The target was a bacterial DUF2188 domain-containing protein: MSKNIHITPREKGWAVKIEGNQKASKVLPTQQEAIEAGRQKAKDNHSELLIHSKDGKINRRDSFGNDNFPPRG

The starting antibody Fv, with VH and VL each numbered sequentially, was: VH: QVQLVQSGAEVKKPGASVKVSCKASGYTFTFNTIHWVRQAPGQGLEWMGYINPADGITKYNEKFRGKATMTSDTSASTAYMELSSLRSDDTAVYYCARSTDDSDAYAYWGQGTTVTVSS VL: DIVMTQSPSTLSASVGDRVTITCKASQDIVSDLAWYQQKPGKAPKLLISDASSLESGVPSRFSGSGSGTEFTLTISSLQPDDFATYFCQQTLGVPSTFGQGTKLEIK

Predicted starting complex, target first:
Amino acid sequence: MSKNIHITPREKGWAVKIEGNQKASKVLPTQQEAIEAGRQKAKDNHSELLIHSKDGKINRRDSFGNDNFPPRG
Amino acid sequence: QVQLVQSGAEVKKPGASVKVSCKASGYTFTFNTIHWVRQAPGQGLEWMGYINPADGITKYNEKFRGKATMTSDTSASTAYMELSSLRSDDTAVYYCARSTDDSDAYAYWGQGTTVTVSS
Amino acid sequence: DIVMTQSPSTLSASVGDRVTITCKASQDIVSDLAWYQQKPGKAPKLLISDASSLESGVPSRFSGSGSGTEFTLTISSLQPDDFATYFCQQTLGVPSTFGQGTKLEIK
């Protein structure tokens, strides 16, 4: 099964986490840096990128599954 | 070797304030945040907030906004939490805790400070 | 706030039993979950971080599993030292929140 990628807050920075893995793949200083890194992983996995806010809630979901792209603005 | 030692038990009247200390040893004090957790009698654990001793930045659980004030003294390797305008429902054990180096889980806990507010 | 719900609230068991405690999160916390053991009059003791990572010095009969919203703590063969209260904690969101606890008692 394709595994989603989460961008989650830490006390010091932002983690790029693959669902099912115990440890973060990376911890980066800013959310934007973590999003950039996580986007490529989600594309490679044909899965979703789930971006959490500082309070831990998922506030953004970008899908790369089934070769569909997010709607253009 | 990492050790957090808290100040002793306190008995206070309603309306008073109390300042609990948490002295850290066995690591570089400014490298890790100090969290505060309370436990009312017979109840579960409740996160109150943290302070980062490196820069003094705090984050509070909104429930304790205006009740708790977290500070630190890097020269003394000590974190403090002051509770103001005490009420009987502030009676609890208050813990300081430090995360592991690899996660946000708390591997190190102070022994707890019992604060009793008698009405 | 992310609500953590433990079940059962109280568990009676005998030495040698396999026990399982469940923790459910009100939203996806990925694997940012810790398990603690607490004995009366003592501070909590970290058992497991990141859902399944066993803390150094914790006996191997303790294990954790799960991701997303549903997590378990398992004690494979209960020992006398294991009678205590157990808490889960999510460390993803602010405020960090704990489950209400599971008291593990001697049958």

Every structure and every change in binding described here was computed, not measured.

We begin with VH H35Y and VL L92F. The starting antibody could not be placed reliably on the target, so neither old residue had an assignable partner. This variant was dropped, as it was predicted to bind worse. Its placement was just as uncertain, leaving no structural explanation.

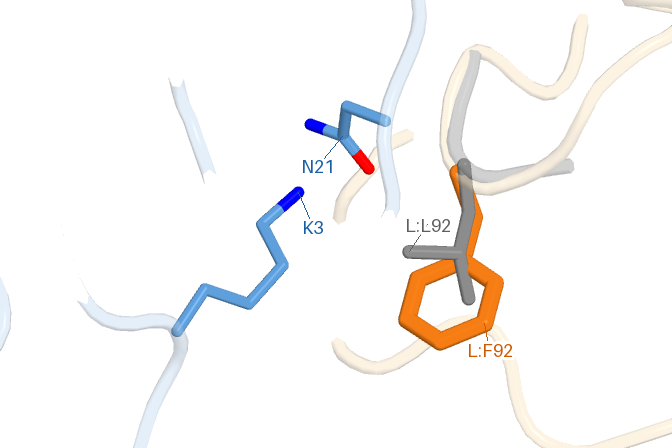
VL L92F near target Lys3 and Asn21, with the old binder overlaid on the new pose, the old side chain gray, the new one orange and target residues blue. These views use one predicted model apiece and draw its polar contacts as dashes; the discussion ignores those that don't recur across predictions.

Next came VL S31Q and L92Q, putting glutamine into CDR-L1 and CDR-L3 at positions whose contacts were unknown. Against the parent sequence, predicted binding came out worse. The two long, polar side chains brought no clear binding mode.

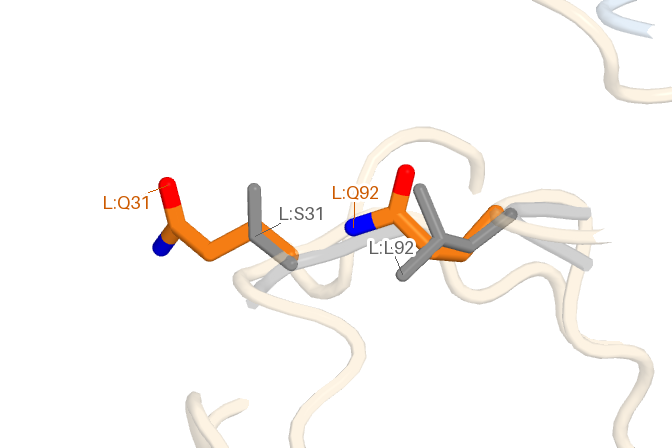
VL L92Q and S31Q, with the old binder overlaid on the new pose and no target residue close enough to draw.

VH D104A removed a CDR-H3 carboxylate whose partners were undefined. For this substitution, the model expected binding to fall. No reliable contacts emerged, but since the change stood alone, we can infer that aspartate offered something alanine lacked.

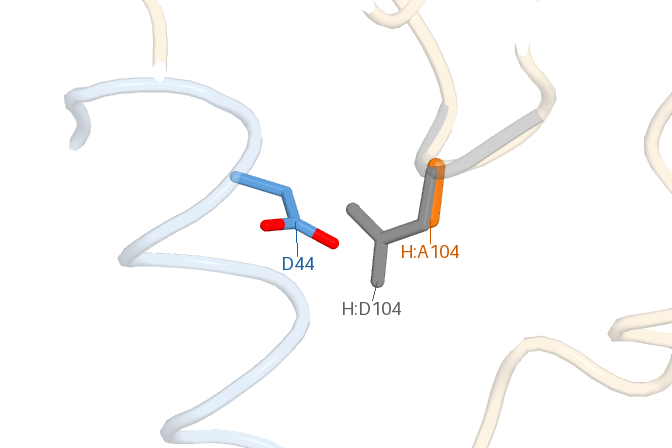
VH D104A near target Asp44, with the old binder overlaid on the new pose.

VL V30F and L92Y exchanged two aliphatic residues, neither with known contacts, for aromatic ones. With this pair, modelled binding suffered. The rings may have been too bulky, though the pose was too uncertain to tell.

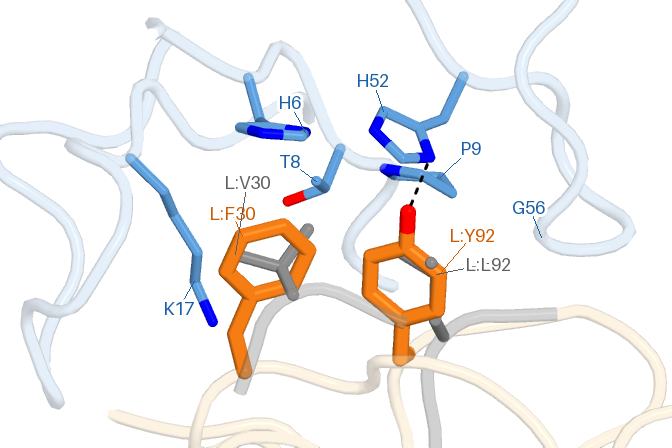
VL L92Y and V30F with target His6, Thr8, Pro9, Lys17, His52 and Gly56.

Then it was VL L92T alone that was evaluated, with the leucine's partners still unresolved. The result was a looser predicted binder than the parent sequence. There was no dependable pose to inspect, but threonine is shorter and more polar, so leucine's hydrophobic reach may have mattered.

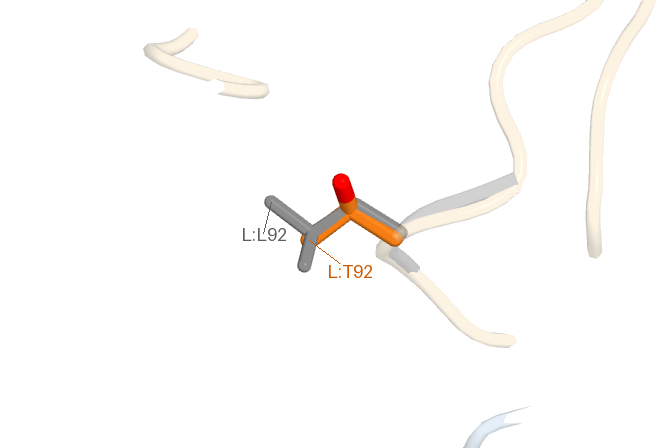
VL L92T, with the old binder overlaid on the new pose and no target residue within drawing range.

VL V30K and S53R put positive charges into CDR-L1 and CDR-L2, replacing residues with no established contacts. They rendered the antibody less potent at binding in the prediction. The complex stayed ill defined and offered no reason why.

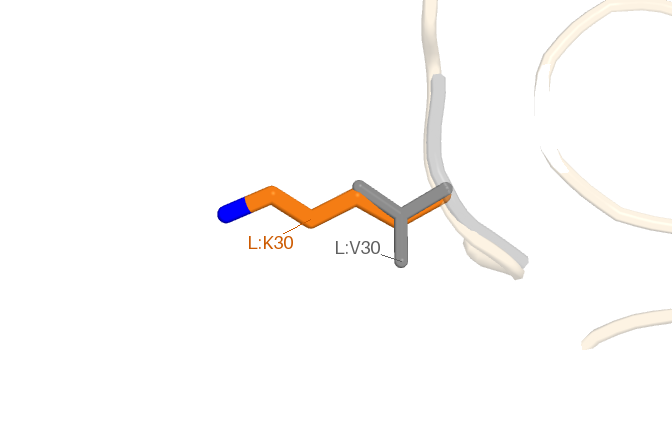
VL V30K, with the old binder overlaid on the new pose and no target residue near enough to show.

VL L92H and G93Q changed two CDR-L3 neighbours, again without known partners. This variant was discarded for weaker predicted binding. Losing leucine's hydrophobicity or glycine's flexibility could have been responsible, but no trustworthy structure supported either idea.

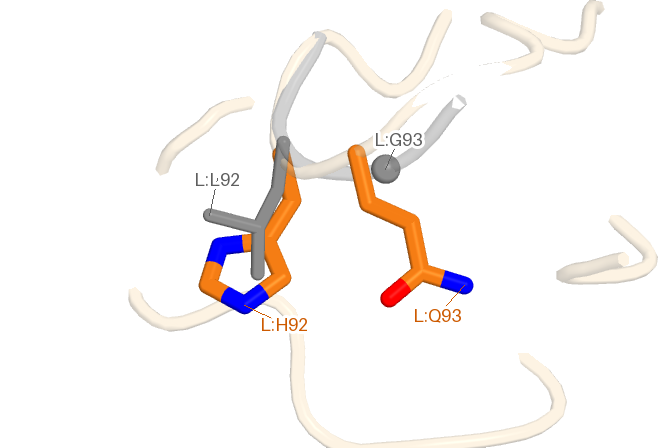
VL L92H and G93Q, with the old binder overlaid on the new pose and no target residue close enough to appear.

VL V30I and V94L each added one carbon to a valine whose contacts were undetermined. Compared with the parent sequence, computed binding was better, and both substitutions were carried forward. The antibody now took a definite position: VL Ile30 rested against target His6, and the VL Leu94 backbone hydrogen-bonded to the backbone of target Lys54. That bond needs no particular side chain, so leucine may have helped by shaping the loop, although neither substitution can be credited separately.

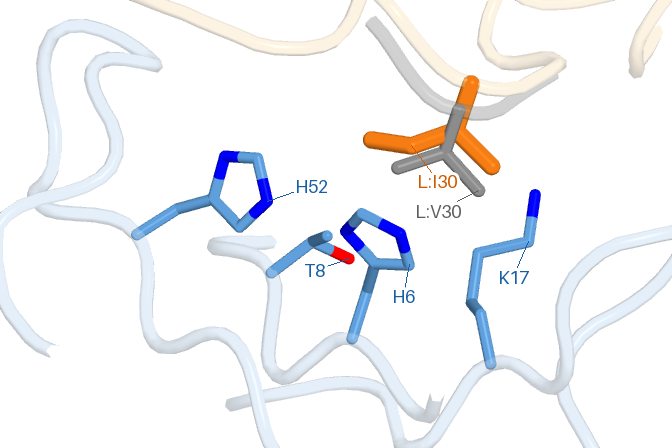
VL V30I with target His6, Thr8, Lys17 and His52.

On this new parent sequence came VL D50T and L92I. VL Asp50 had grazed target Gln22 and Lys23, while VL Leu92 lay against target Thr8 and Gly56. Here the model expected binding to fall sharply. The defined pose disappeared. Removing an acid near a lysine may have cost attraction, or isoleucine's branch close to the backbone may have spoiled the fit.

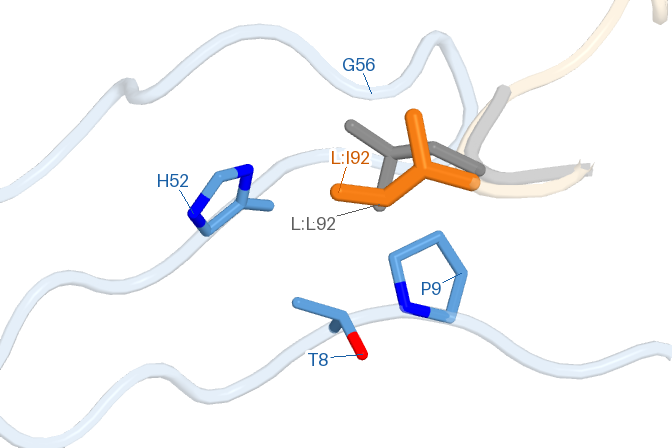
VL L92I with target Thr8, Pro9, His52 and Gly56.

Now consider VL S31T with L92Y. VL Ser31 had hydrogen-bonded to target Lys17 and the backbone of target Gln22, and VL Leu92 covered target Thr8 and Gly56. On this pairing, predicted binding suffered badly. The antibody could no longer be placed with confidence. Both replacements added bulk where contact already existed, so crowding at either site was plausible.

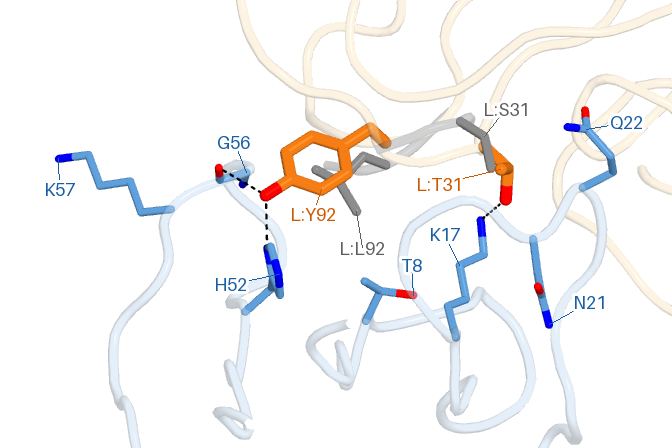
VL L92Y and S31T with target Thr8, Lys17, Asn21, Gln22, His52, Gly56 and Lys57.

It was VH S99K and VL S53D that came under evaluation next. The VH serine had only brushed target Glu11, and the VL serine target Gln22 and Lys23. The variant was modelled as a far looser binder than the parent sequence. Each new charge looked complementary to a nearby target residue, yet no reliable pose survived. Perhaps one or both sites needed a small side chain.

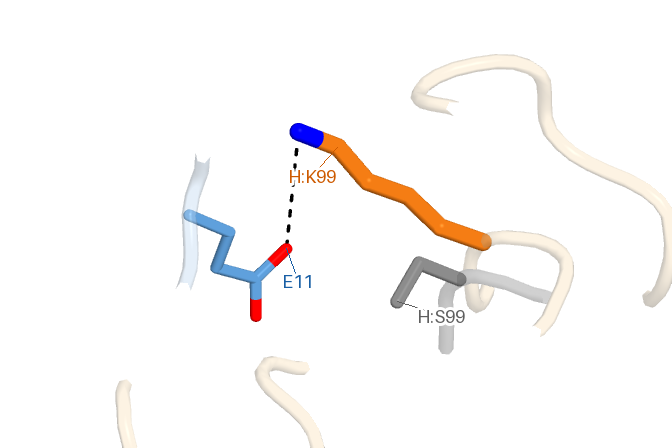
VH S99K with target Glu11.

VH T33F altered a CDR-H1 threonine that sat against target Glu11 and hydrogen-bonded to it through both backbone and side chain. The substitution rendered the antibody far more potent in predicted binding, and it joined the parent sequence. VH Phe33 kept the backbone bond and the packing, while the hydroxyl bond vanished, as did a bond from VH Asn32 to target Lys12. Those contacts alone do not explain the gain, but the broad ring may have fitted better along the glutamate's methylene groups.

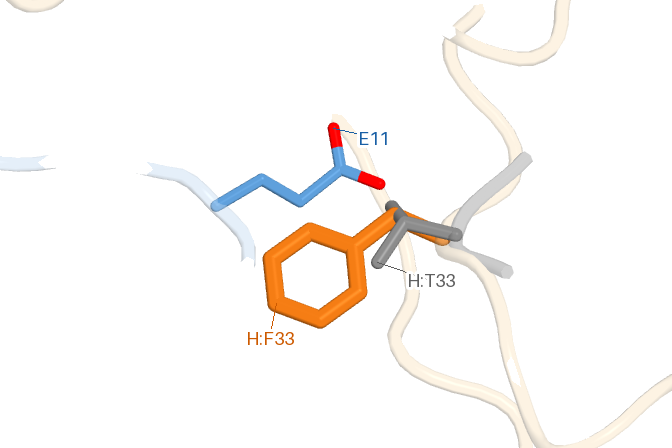
VH T33F with target Glu11.

VH D104M was then paired with VL L94F. VH Asp104 had pressed against target Arg10 and Glu11, hydrogen-bonding to the latter's backbone despite their like charges, and VL Leu94 made its backbone bond to target Lys54. The variant was dropped, with far worse predicted binding. Methionine kept the packing and removed the repulsion but lost the hydrogen bond, while VL Phe94 retained its backbone link. Elsewhere, VH Phe33 gained contact with target Lys12 but lost its bond to target Glu11, and VH Asp102 lost its salt bridge to target Lys23. Disrupting this polar network probably outweighed any electrostatic relief.

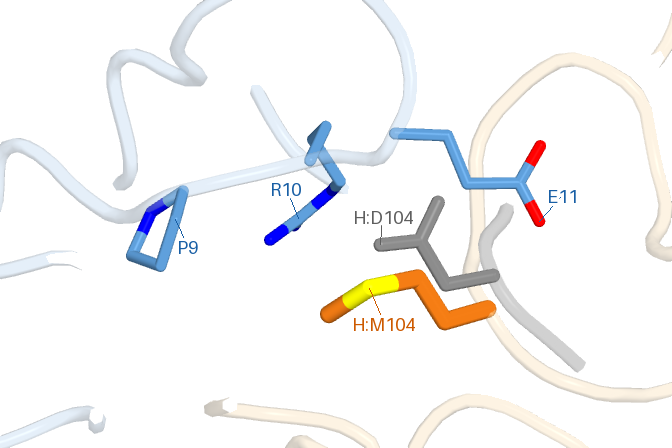
VH D104M with target Pro9, Arg10 and Glu11.

VL I30N and D50S replaced the isoleucine resting on target His6 and the aspartate skirting target Arg10, Gln22 and Lys23. Relative to the parent sequence, computed binding was far worse. VL Asn30 made only glancing contact with target His6 and Lys17, and VL Ser50 just reached target Gln22. The likely cost was hydrophobic packing, negative charge beside basic residues, or both.

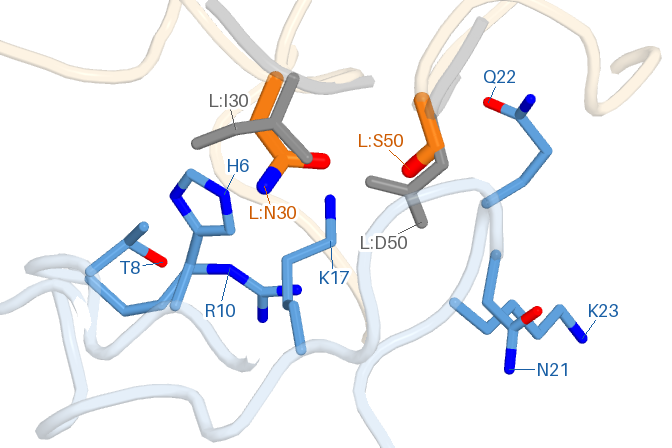
VL I30N and D50S with target His6, Thr8, Arg10, Lys17, Asn21, Gln22 and Lys23.

VH F31S and VL I30V shrank two side chains: a phenylalanine that scarcely met target Lys12, and the isoleucine against target His6. For this pair, the model expected binding to rise, and both were kept. VH Ser31 hydrogen-bonded through its backbone to target Lys12, while the restored VL Val30 nestled against target His6 and Lys17. Shedding an underused ring may have let CDR-H1 approach more closely, though the two effects were not separated.

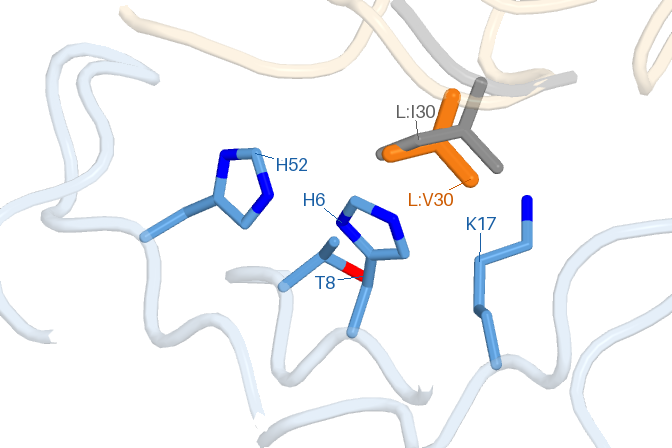
VL I30V with target His6, Thr8, Lys17 and His52.

VH F33E replaced the residue that now lay across target Glu11 and Lys12, with a backbone bond to the former. With this substitution, modelled binding suffered greatly. The glutamate kept that bond and the packing on target Glu11, but placed one negative charge beside another and no longer covered target Lys12. Hydrogen bonds from VH His35 to target Glu11 and from VL Ser53 to target Gln22 also went. Repulsion probably compounded the loss of the ring.

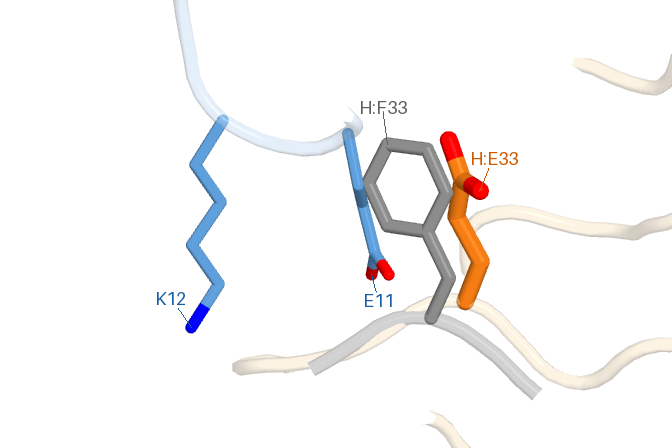
VH F33E with target Glu11 and Lys12.

Then it was the turn of VH F33I and VL L92R, changing the ring on target Glu11 and Lys12 and the leucine on target Thr8 and Gly56. The result was predicted to be a much looser binder than the parent sequence. No credible pose remained. Isoleucine may have been a poor stand-in for a flat ring, or arginine too long and charged for the leucine's site.

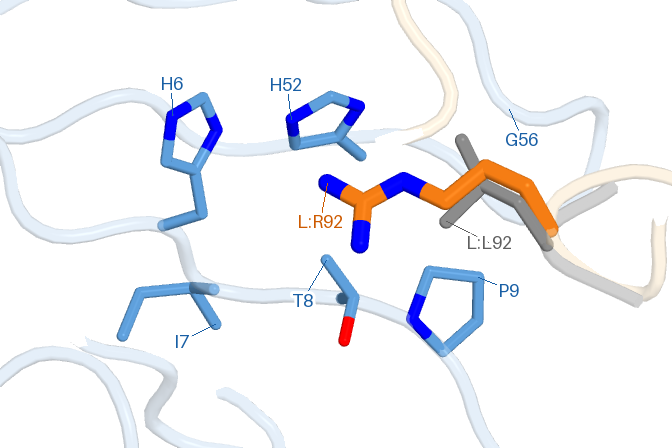
VL L92R with target His6, Ile7, Thr8, Pro9, His52 and Gly56, the variant overlaid on the earlier design's pose.

The best design overall differed from the start by VH F31S, VH T33F and VL V94L, and was predicted to bind far better: VH: QVQLVQSGAEVKKPGASVKVSCKASGYTFTSNFIHWVRQAPGQGLEWMGYINPADGITKYNEKFRGKATMTSDTSASTAYMELSSLRSDDTAVYYCARSTDDSDAYAYWGQGTTVTVSS VL: DIVMTQSPSTLSASVGDRVTITCKASQDIVSDLAWYQQKPGKAPKLLISDASSLESGVPSRFSGSGSGTEFTLTISSLQPDDFATYFCQQTLGLPSTFGQGTKLEIK

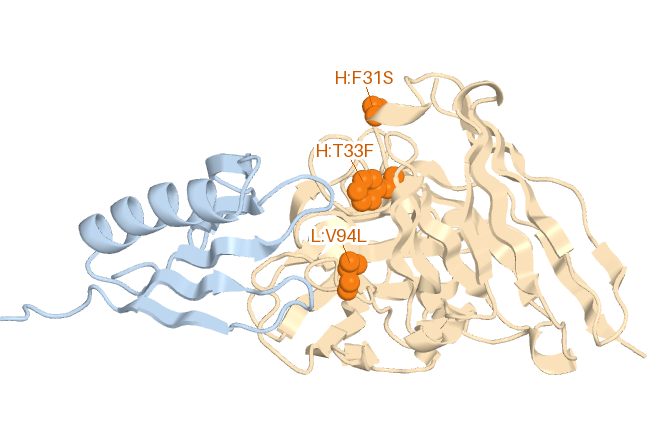
The whole final complex, with the target pale blue, the binder pale orange and side chains that differ from the start as orange spheres.

So what did this target want? Around its Arg10–Lys12 loop, the predictions favored phenylalanine at VH 33 and aspartate at VH 104, each supported by single substitutions. Small or polar residues surrounded them: VH Ser31 hydrogen-bonded to target Lys12, and VH His35 and Ser99 to target Glu11.

Elsewhere, the favored design met lysines with acids, pairing VH Asp102 and VL Asp50 with target Lys23, and VL Asp32 with target Lys17. VL Ser31 also bonded to target Lys17, and VL Ser52 and Ser53 to target Gln22. Modest aliphatic side chains supplied packing, with valine or isoleucine at VL 30 against target His6 and leucine at VL 92 against target Thr8 and Gly56. VL Leu94 and Gln27 held the target's backbone at Lys54 and Gly56, respectively.

The predictions argued against an acid at VH 33 and against removing VH Asp104. Every variant replacing VL Leu92 also fared worse, though only threonine was tested alone. On the weaker evidence of paired substitutions, they favored keeping VL Asp50, avoiding polar or aromatic residues at VL 30, and leaving the serines at VH 99, VL 31 and VL 53 small and uncharged.